The target is a Brix domain-containing protein from Methanobrevibacter.

Target sequence: MLISTSRKPSQKTRKFCKTLARVTDSTSVNRGKMNMRELLLKALEVDEFNLAIVNETKGNPSKITFYSNKGEVLLVIMISVVLESEKLNMAPSQLKVVSKIERLNVLSDILDFDLVDSAEDNCIVISDDENLVAKINFLNKFGDKLNFQINVKKILEAAHD

Starting minibinder: FNLWKDPNPDQRRRAAALLRELAPVYARLLRALRERRARVARGEGGGGMSPEEKRDMARDRRLALQILRILFQVMAEAEARQ

The predicted pose of the binder on its target:
Amino acid sequence: MLISTSRKPSQKTRKFCKTLARVTDSTSVNRGKMNMRELLLKALEVDEFNLAIVNETKGNPSKITFYSNKGEVLLVIMISVVLESEKLNMAPSQLKVVSKIERLNVLSDILDFDLVDSAEDNCIVISDDENLVAKINFLNKFGDKLNFQINVKKILEAAHD
Amino acid sequence: FNLWKDPNPDQRRRAAALLRELAPVYARLLRALRERRARVARGEGGGGMSPEEKRDMARDRRLALQILRILFQVMAEAEARQ
Repeated sequence: MLISTSRKPSQKTRKFCKTLARVTDSTSVNRGKMNMRELLLKALEVDEFNLAIVNETKGNPSKITFYSNKGEVLLVIMISVVLESEKLNMAPSQLKVVSKIERLNVLSDILDFDLVDSAEDNCIVISDDENLVAKINFLNKFGDKLNFQINVKKILEAAHD
Repeated sequence: FNLWKDPNPDQRRRAAALLRELAPVYARLLRALRERRARVARGEGGGGMSPEEKRDMARDRRLALQILRILFQVMAEAEARQ
């Protein structure tokens, strides 16, 4: 997937996009002056087939909108992030997705990873929580949870609804 | 396309006809590009792409880009005539 932002993103949002790209085998690009159509063309130029736009609130990543290769909205989530500057030990090209949240299963298709019933390592884990719609965690190739977490506060739109 | 604004009926018909002709070609090109990207990412085929495979991938990408630019140009013309 190609990852970009609203215009003039904060340093925290830039760091989030770079980290998300590294852990999902994706490409992050600066928004610059590109419109939506130019971003979709840029995605295809670098062999990425979906687009994610990260919006911020008061300098914090707060929303991700996922688009198809044709610009169709696939998923819109309201988020908060836990982001450390730690070293990541993942094999992102071979990730599996484990999900307990059916409305977020579409993320496996967006990221082009297999949705599986269970995995012990090198995976993305989408779990429920008492106070959130979901938590998205990342397990490295040793099964250790990374200090990178996406809290899903709300699902605003999902294409499979 | 979800990026379209509501164009006039004649432009809508022309755009729909063009999309119907190009859509299956574009879908086939994207599938080929995705499958090749996934194979390389998993290390299948041992040692990377042959020169012929690299040429075919570059051709498929170029064709997909040309089709996508055509579709966006059709959409932009429909918007301008409203």

Every structure and binding effect described here was computed, and none was measured.

Trial 1 introduced L19R, which was computed to be favorable. Neither leucine nor arginine made a steady target contact from this position in the binder's first helix. The pose shifted, however: binder Y26 and L29 came to rest on target F49 while binder R34 left it, and binder R37 traded a salt bridge with target E48 for one with D112. Any benefit was probably indirect, and L19R was carried forward.

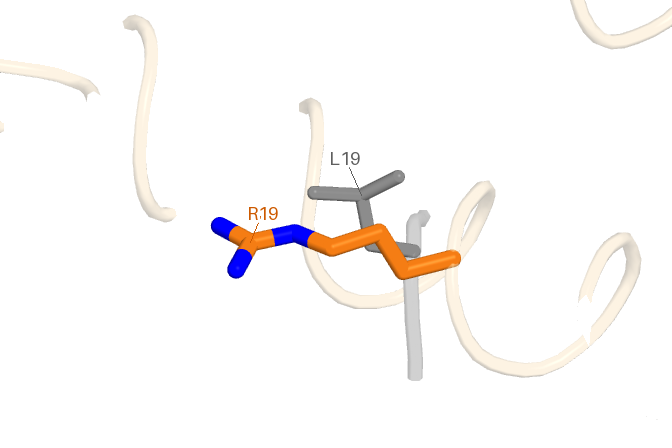
L19R with the old binder laid onto the new pose and no target residue near enough to draw; close-ups show the old side chain in gray, the new in orange and target residues in blue. Dashes in these pictures mark polar contacts in a single prediction; the text goes by what most predictions agree on, which may be fewer bonds.

In trial 2, A76G left the design less likely to bind than the running best, by the model. The alanine, in the second helix, had only grazed target R37. Glycine made a backbone hydrogen bond to that arginine, but the pose moved and binder Y26 and L29 came off target F49. That lost packing, or glycine's tendency to destabilize helices, may have outweighed the new bond. Alanine stayed.

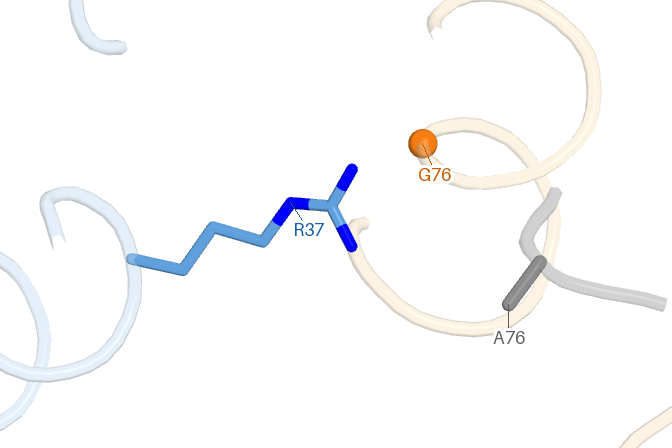
A76G and target R37, with the old binder laid onto the new pose.

M57L, in trial 3, was computed to be favorable. Both residues merely brushed target D47 from the second helix, so the local contacts did not explain the gain. Elsewhere, binder R36 formed a salt bridge with D47, and binder R37 lost its bridge to target D112. The running best became L19R/M57L.

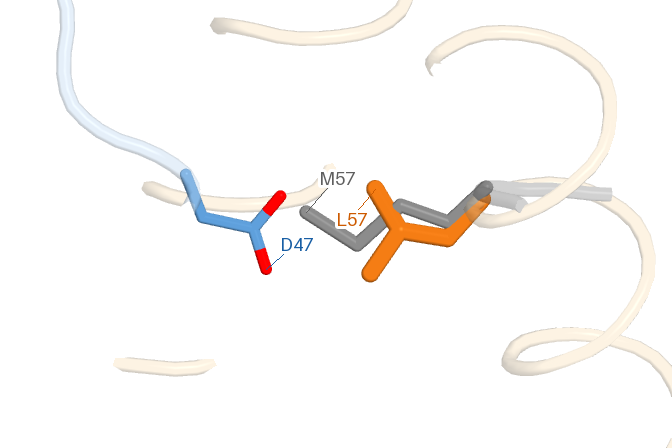
M57L beside target D47.

Trial 4 tested W4E, and predicted binding was essentially unchanged. In the binder's N-terminal loop, the tryptophan had packed against target K70 and hydrogen-bonded to its backbone. Glutamate found no steady partner, and neighboring binder L3 lost its contacts with target L40 and G71. This part of the loop's grip therefore seemed dispensable, though the substitution was not kept.

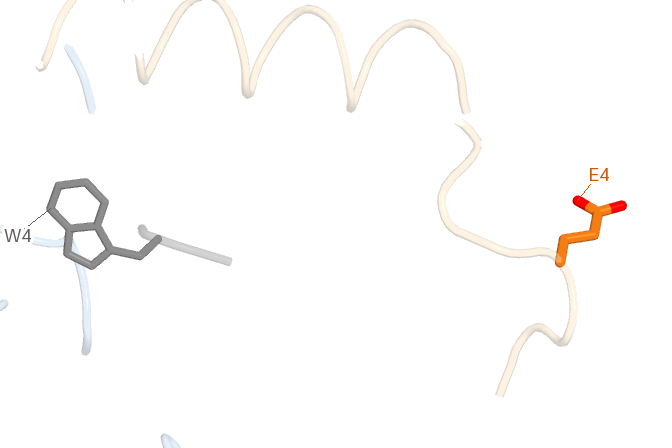
W4E with the old binder laid onto the new pose and no target residue within drawing range.

With R61S in trial 5, the design was far less likely to bind, by the model. From the second helix, the arginine had lain against target L44 and E45 and formed a salt bridge with D47. Serine has neither the reach nor the charge to do this, a plausible reason why the variant could not be placed reliably on the target. R61 was retained.

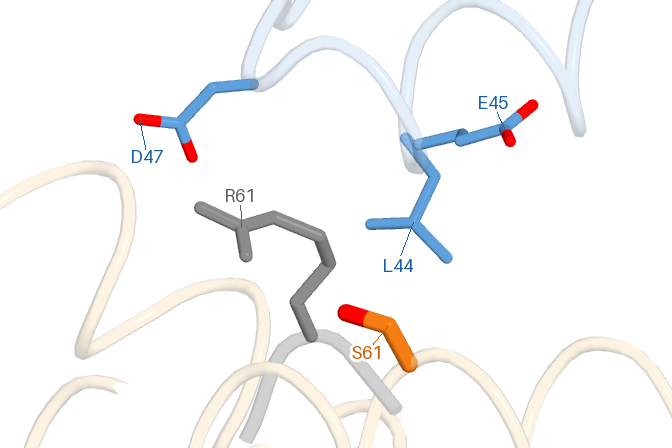
R61S with target L44, E45 and D47.

Trial 6, F1E, was computed to be roughly neutral. The binder's first residue had only skimmed target Y67, G71, E72 and V73, and glutamate held no steady contact. Binder R61 also stopped packing on target L44. The phenylalanine's light contacts apparently contributed little in this pose, and the running best stood.

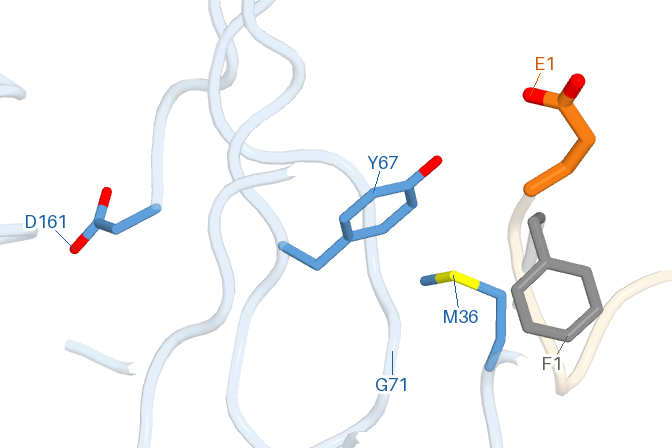
F1E with target M36, Y67, G71 and D161.

Y26E followed in trial 7 and made little difference to predicted binding. The tyrosine, in the first helix, had packed against target L44, F49 and N69. Glutamate still touched F49, hydrogen-bonded to N69 and formed a salt bridge with target K70, while binder W4 let go of that lysine. Polar interactions may have made up for the lost ring at this partly polar site. Tyrosine remained in place.

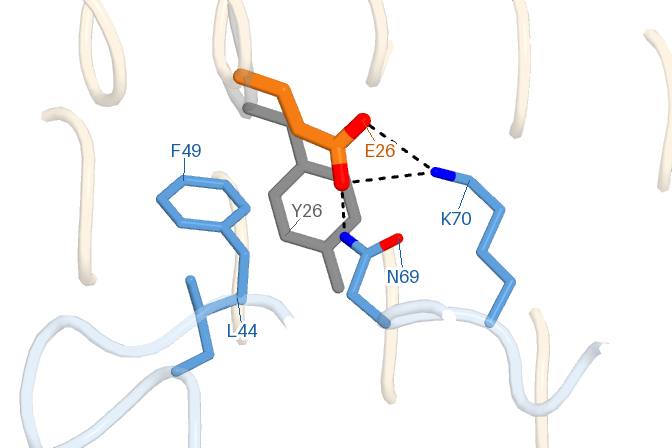
Y26E among target L44, F49, N69 and K70.

Trial 8 made the substitution F72D, which was computed to be strongly unfavorable. The phenylalanine had reached from the second helix to cover R37, L40 and L41 on a target helix, and without it no convincing complex emerged. Aspartate might in principle pair with the arginine, but it cannot cover two leucines, and burying its charge against them would be costly. F72 stayed.

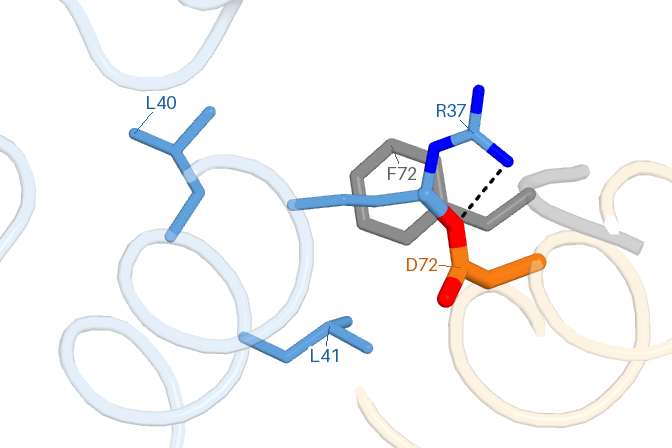
F72D facing target R37, L40 and L41.

In trial 9, R19L restored the original leucine, and the model rated the design much less likely to bind. Again, neither residue contacted the target steadily. Binder Y26 and L29 lost the packing on target F49 that they had gained in trial 1, and binder L33 left target D47. The two trials together suggested that arginine favored a better seating of the first helix, although the contacts did not reveal how. It was kept.

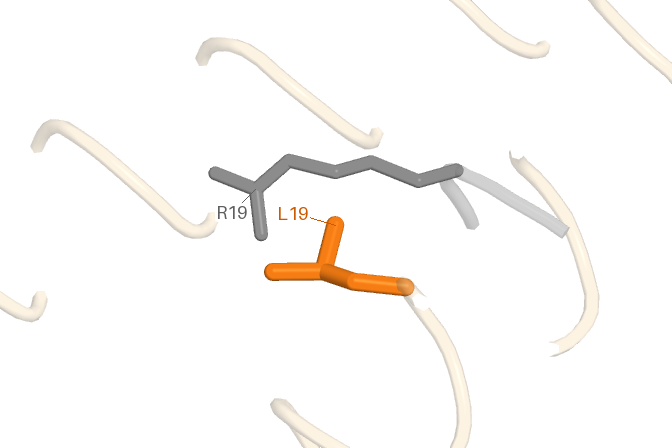
R19L, with no target residue close enough to be drawn.

F1M, the substitution in trial 10, was computed to be highly unfavorable. Methionine kept none of the phenylalanine's glancing contacts in a steady form. The pose shifted, with binder L3 leaving target L40 and G71 and binder W4 losing its hydrogen bond to the target K70 backbone. Similar contacts had been lost harmlessly with F1E and W4E, so these losses did not account for the large drop. The running best was unchanged.

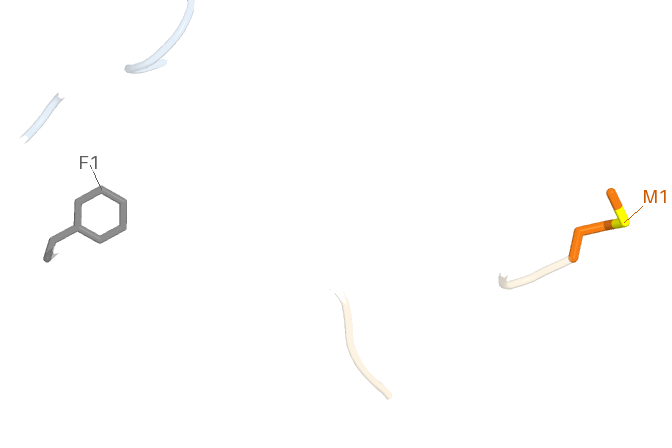
F1M with the old binder laid onto the new pose and no target residue near enough to show.

Trial 11 tried L3D, leaving the design about as likely to bind as before, by the model. The leucine had nestled against target M36, L40 and G71. Aspartate made no lasting contact, and binder W4 released target K70. Unlike position 72 on its helix, this loop position could perhaps move a charge away from the hydrophobic surface at little cost. L3D was not adopted.

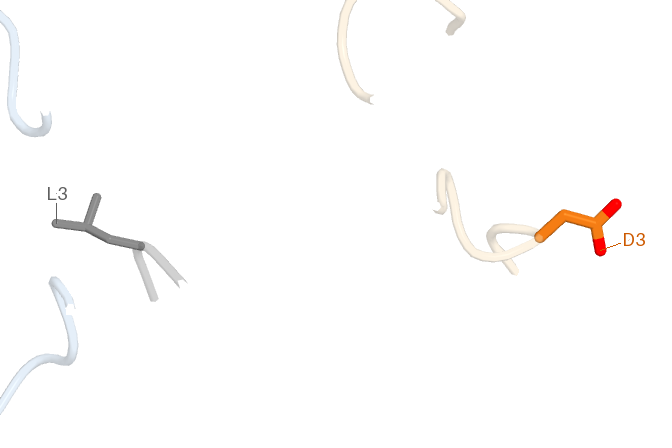
L3D with the old binder laid onto the new pose; no target residue lies close enough to appear.

E79M was computed to be unfavorable in trial 12. Near the end of the second helix, the glutamate had formed a salt bridge with target R37. Uncharged methionine made no steady contact, and binder M75 also lost its packing on that arginine. The charge pair probably helped hold this end of the helix against the target, and glutamate was retained.

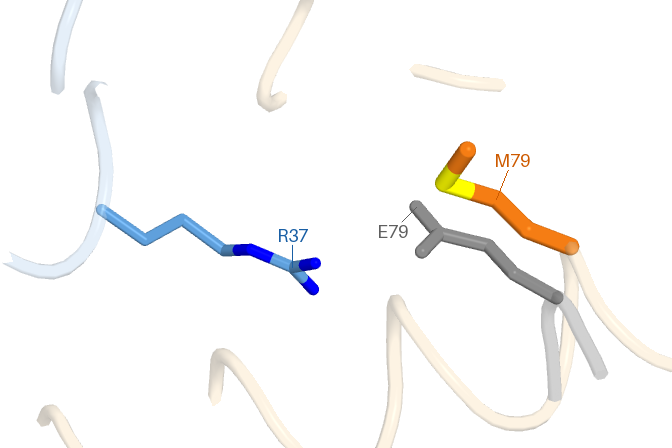
E79M and target R37.

Trial 13 introduced R37P into the binder's first helix, making it far less likely to bind, by the model. This arginine had packed against target D25, S93 and F113, formed a salt bridge with D25 and hydrogen-bonded to the backbone of D112. The proline variant had no dependable binding pose. Proline both removes the charge and disrupts helical hydrogen bonding, and the trial could not separate those effects. The arginine stayed.

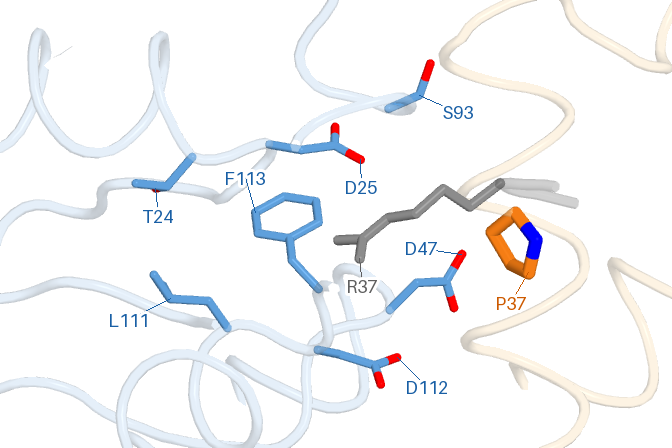
R37P laid onto the earlier design's pose, with target T24, D25, D47, S93, L111, D112 and F113.

In trial 14, D60Y was computed to be favorable. The aspartate, in the second helix, had made no steady target contact. Tyrosine packed against target L44, F49 and N69 and hydrogen-bonded to N69, so its ring and polar tip seemed well matched to the site. The pose also shifted: binder Y26 gave up target L44, while binder F1 settled on target V73 and V76 and made a backbone hydrogen bond to Y67. The running best became L19R/M57L/D60Y.

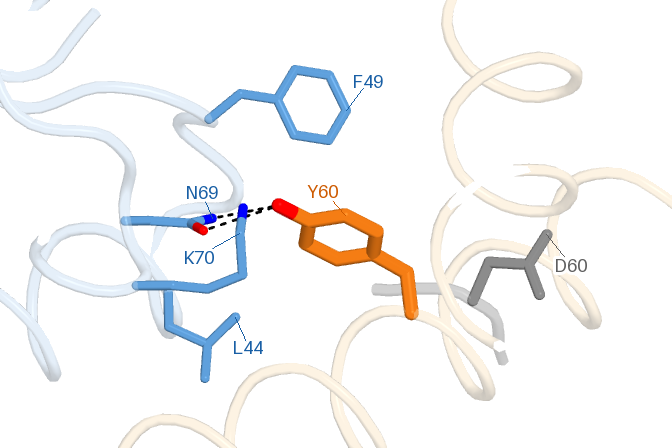
D60Y with target L44, F49, N69 and K70, the old binder laid onto the new pose.

Y26F, in trial 15, was computed to be sharply unfavorable, and the model could not settle on a pose. The tyrosine's only target contact had been packing on F49, which phenylalanine should also manage, so the contacts left this unexplained. Since glutamate had been tolerated here, a polar group may matter, but that test preceded D60Y. Y26 was kept.

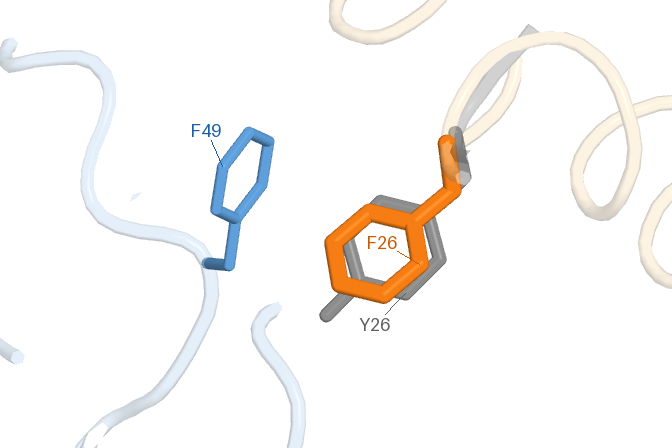
Y26F laid onto the earlier design's pose, next to target F49.

Trial 16 tested L29M, which was computed to be about neutral. Both side chains packed on target F49 from the first helix, suggesting that either medium-sized hydrophobic residue could do the job. Leucine remained.

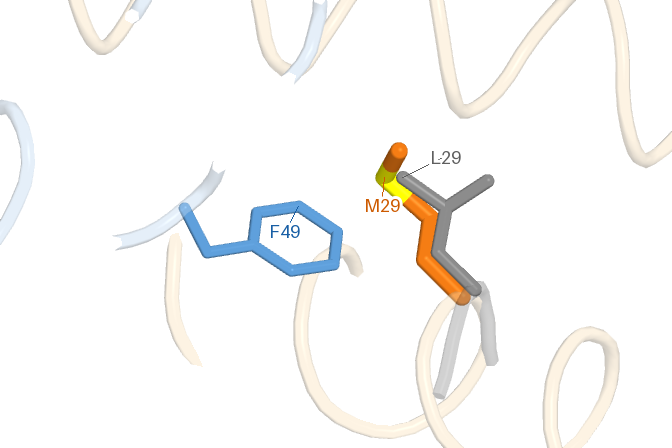
L29M against target F49.

The best design overall was L19R/M57L/D60Y. By the model, it was far more likely to bind than the starting design, and its interface was predicted with confidence.

Final sequence: FNLWKDPNPDQRRRAAALRRELAPVYARLLRALRERRARVARGEGGGGMSPEEKRDLARYRRLALQILRILFQVMAEAEARQ

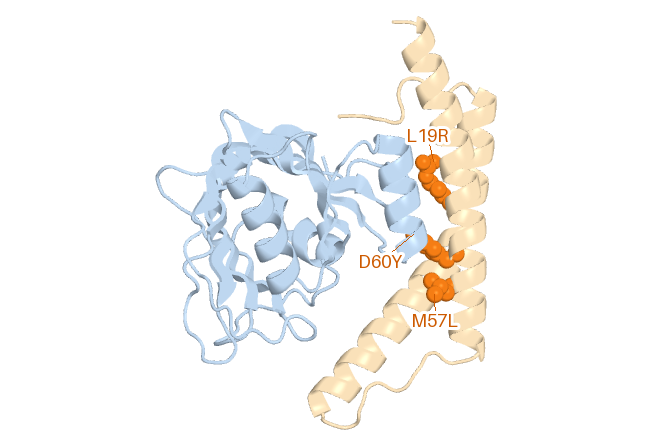
The whole final complex, with the target in pale blue, the binder in pale orange and the side chains that differ from the start as orange spheres.

Against this target, the predictions favored hydrophobic packing flanked by matching charges. In the final model, binder Y26, L29, L30 and Y60 gathered around target F49, with Y60 also covering L44 and hydrogen-bonding to N69. Binder F72 packed on target R37 and L41, and binder L68 on target L40 and K70. Around these contacts, the predictions favored arginine at binder 61 for target D47, arginine at binder 37 for the acidic region around target D112, and glutamate at binder 79 for target R37. They also favored leucine at binder 57 and arginine at binder 19, which formed a salt bridge with target E72 in the final pose.

The modelled changes to avoid were aspartate at binder 72, loss of the charge at 61 or 79, proline at 37 and glycine at 76. Phenylalanine at 26 and methionine at 1 were also strongly disfavored, for less clear reasons. Binder positions 1, 3 and 4 each tolerated an acidic residue before D60Y shifted the pose, but none of those substitutions improved predicted binding.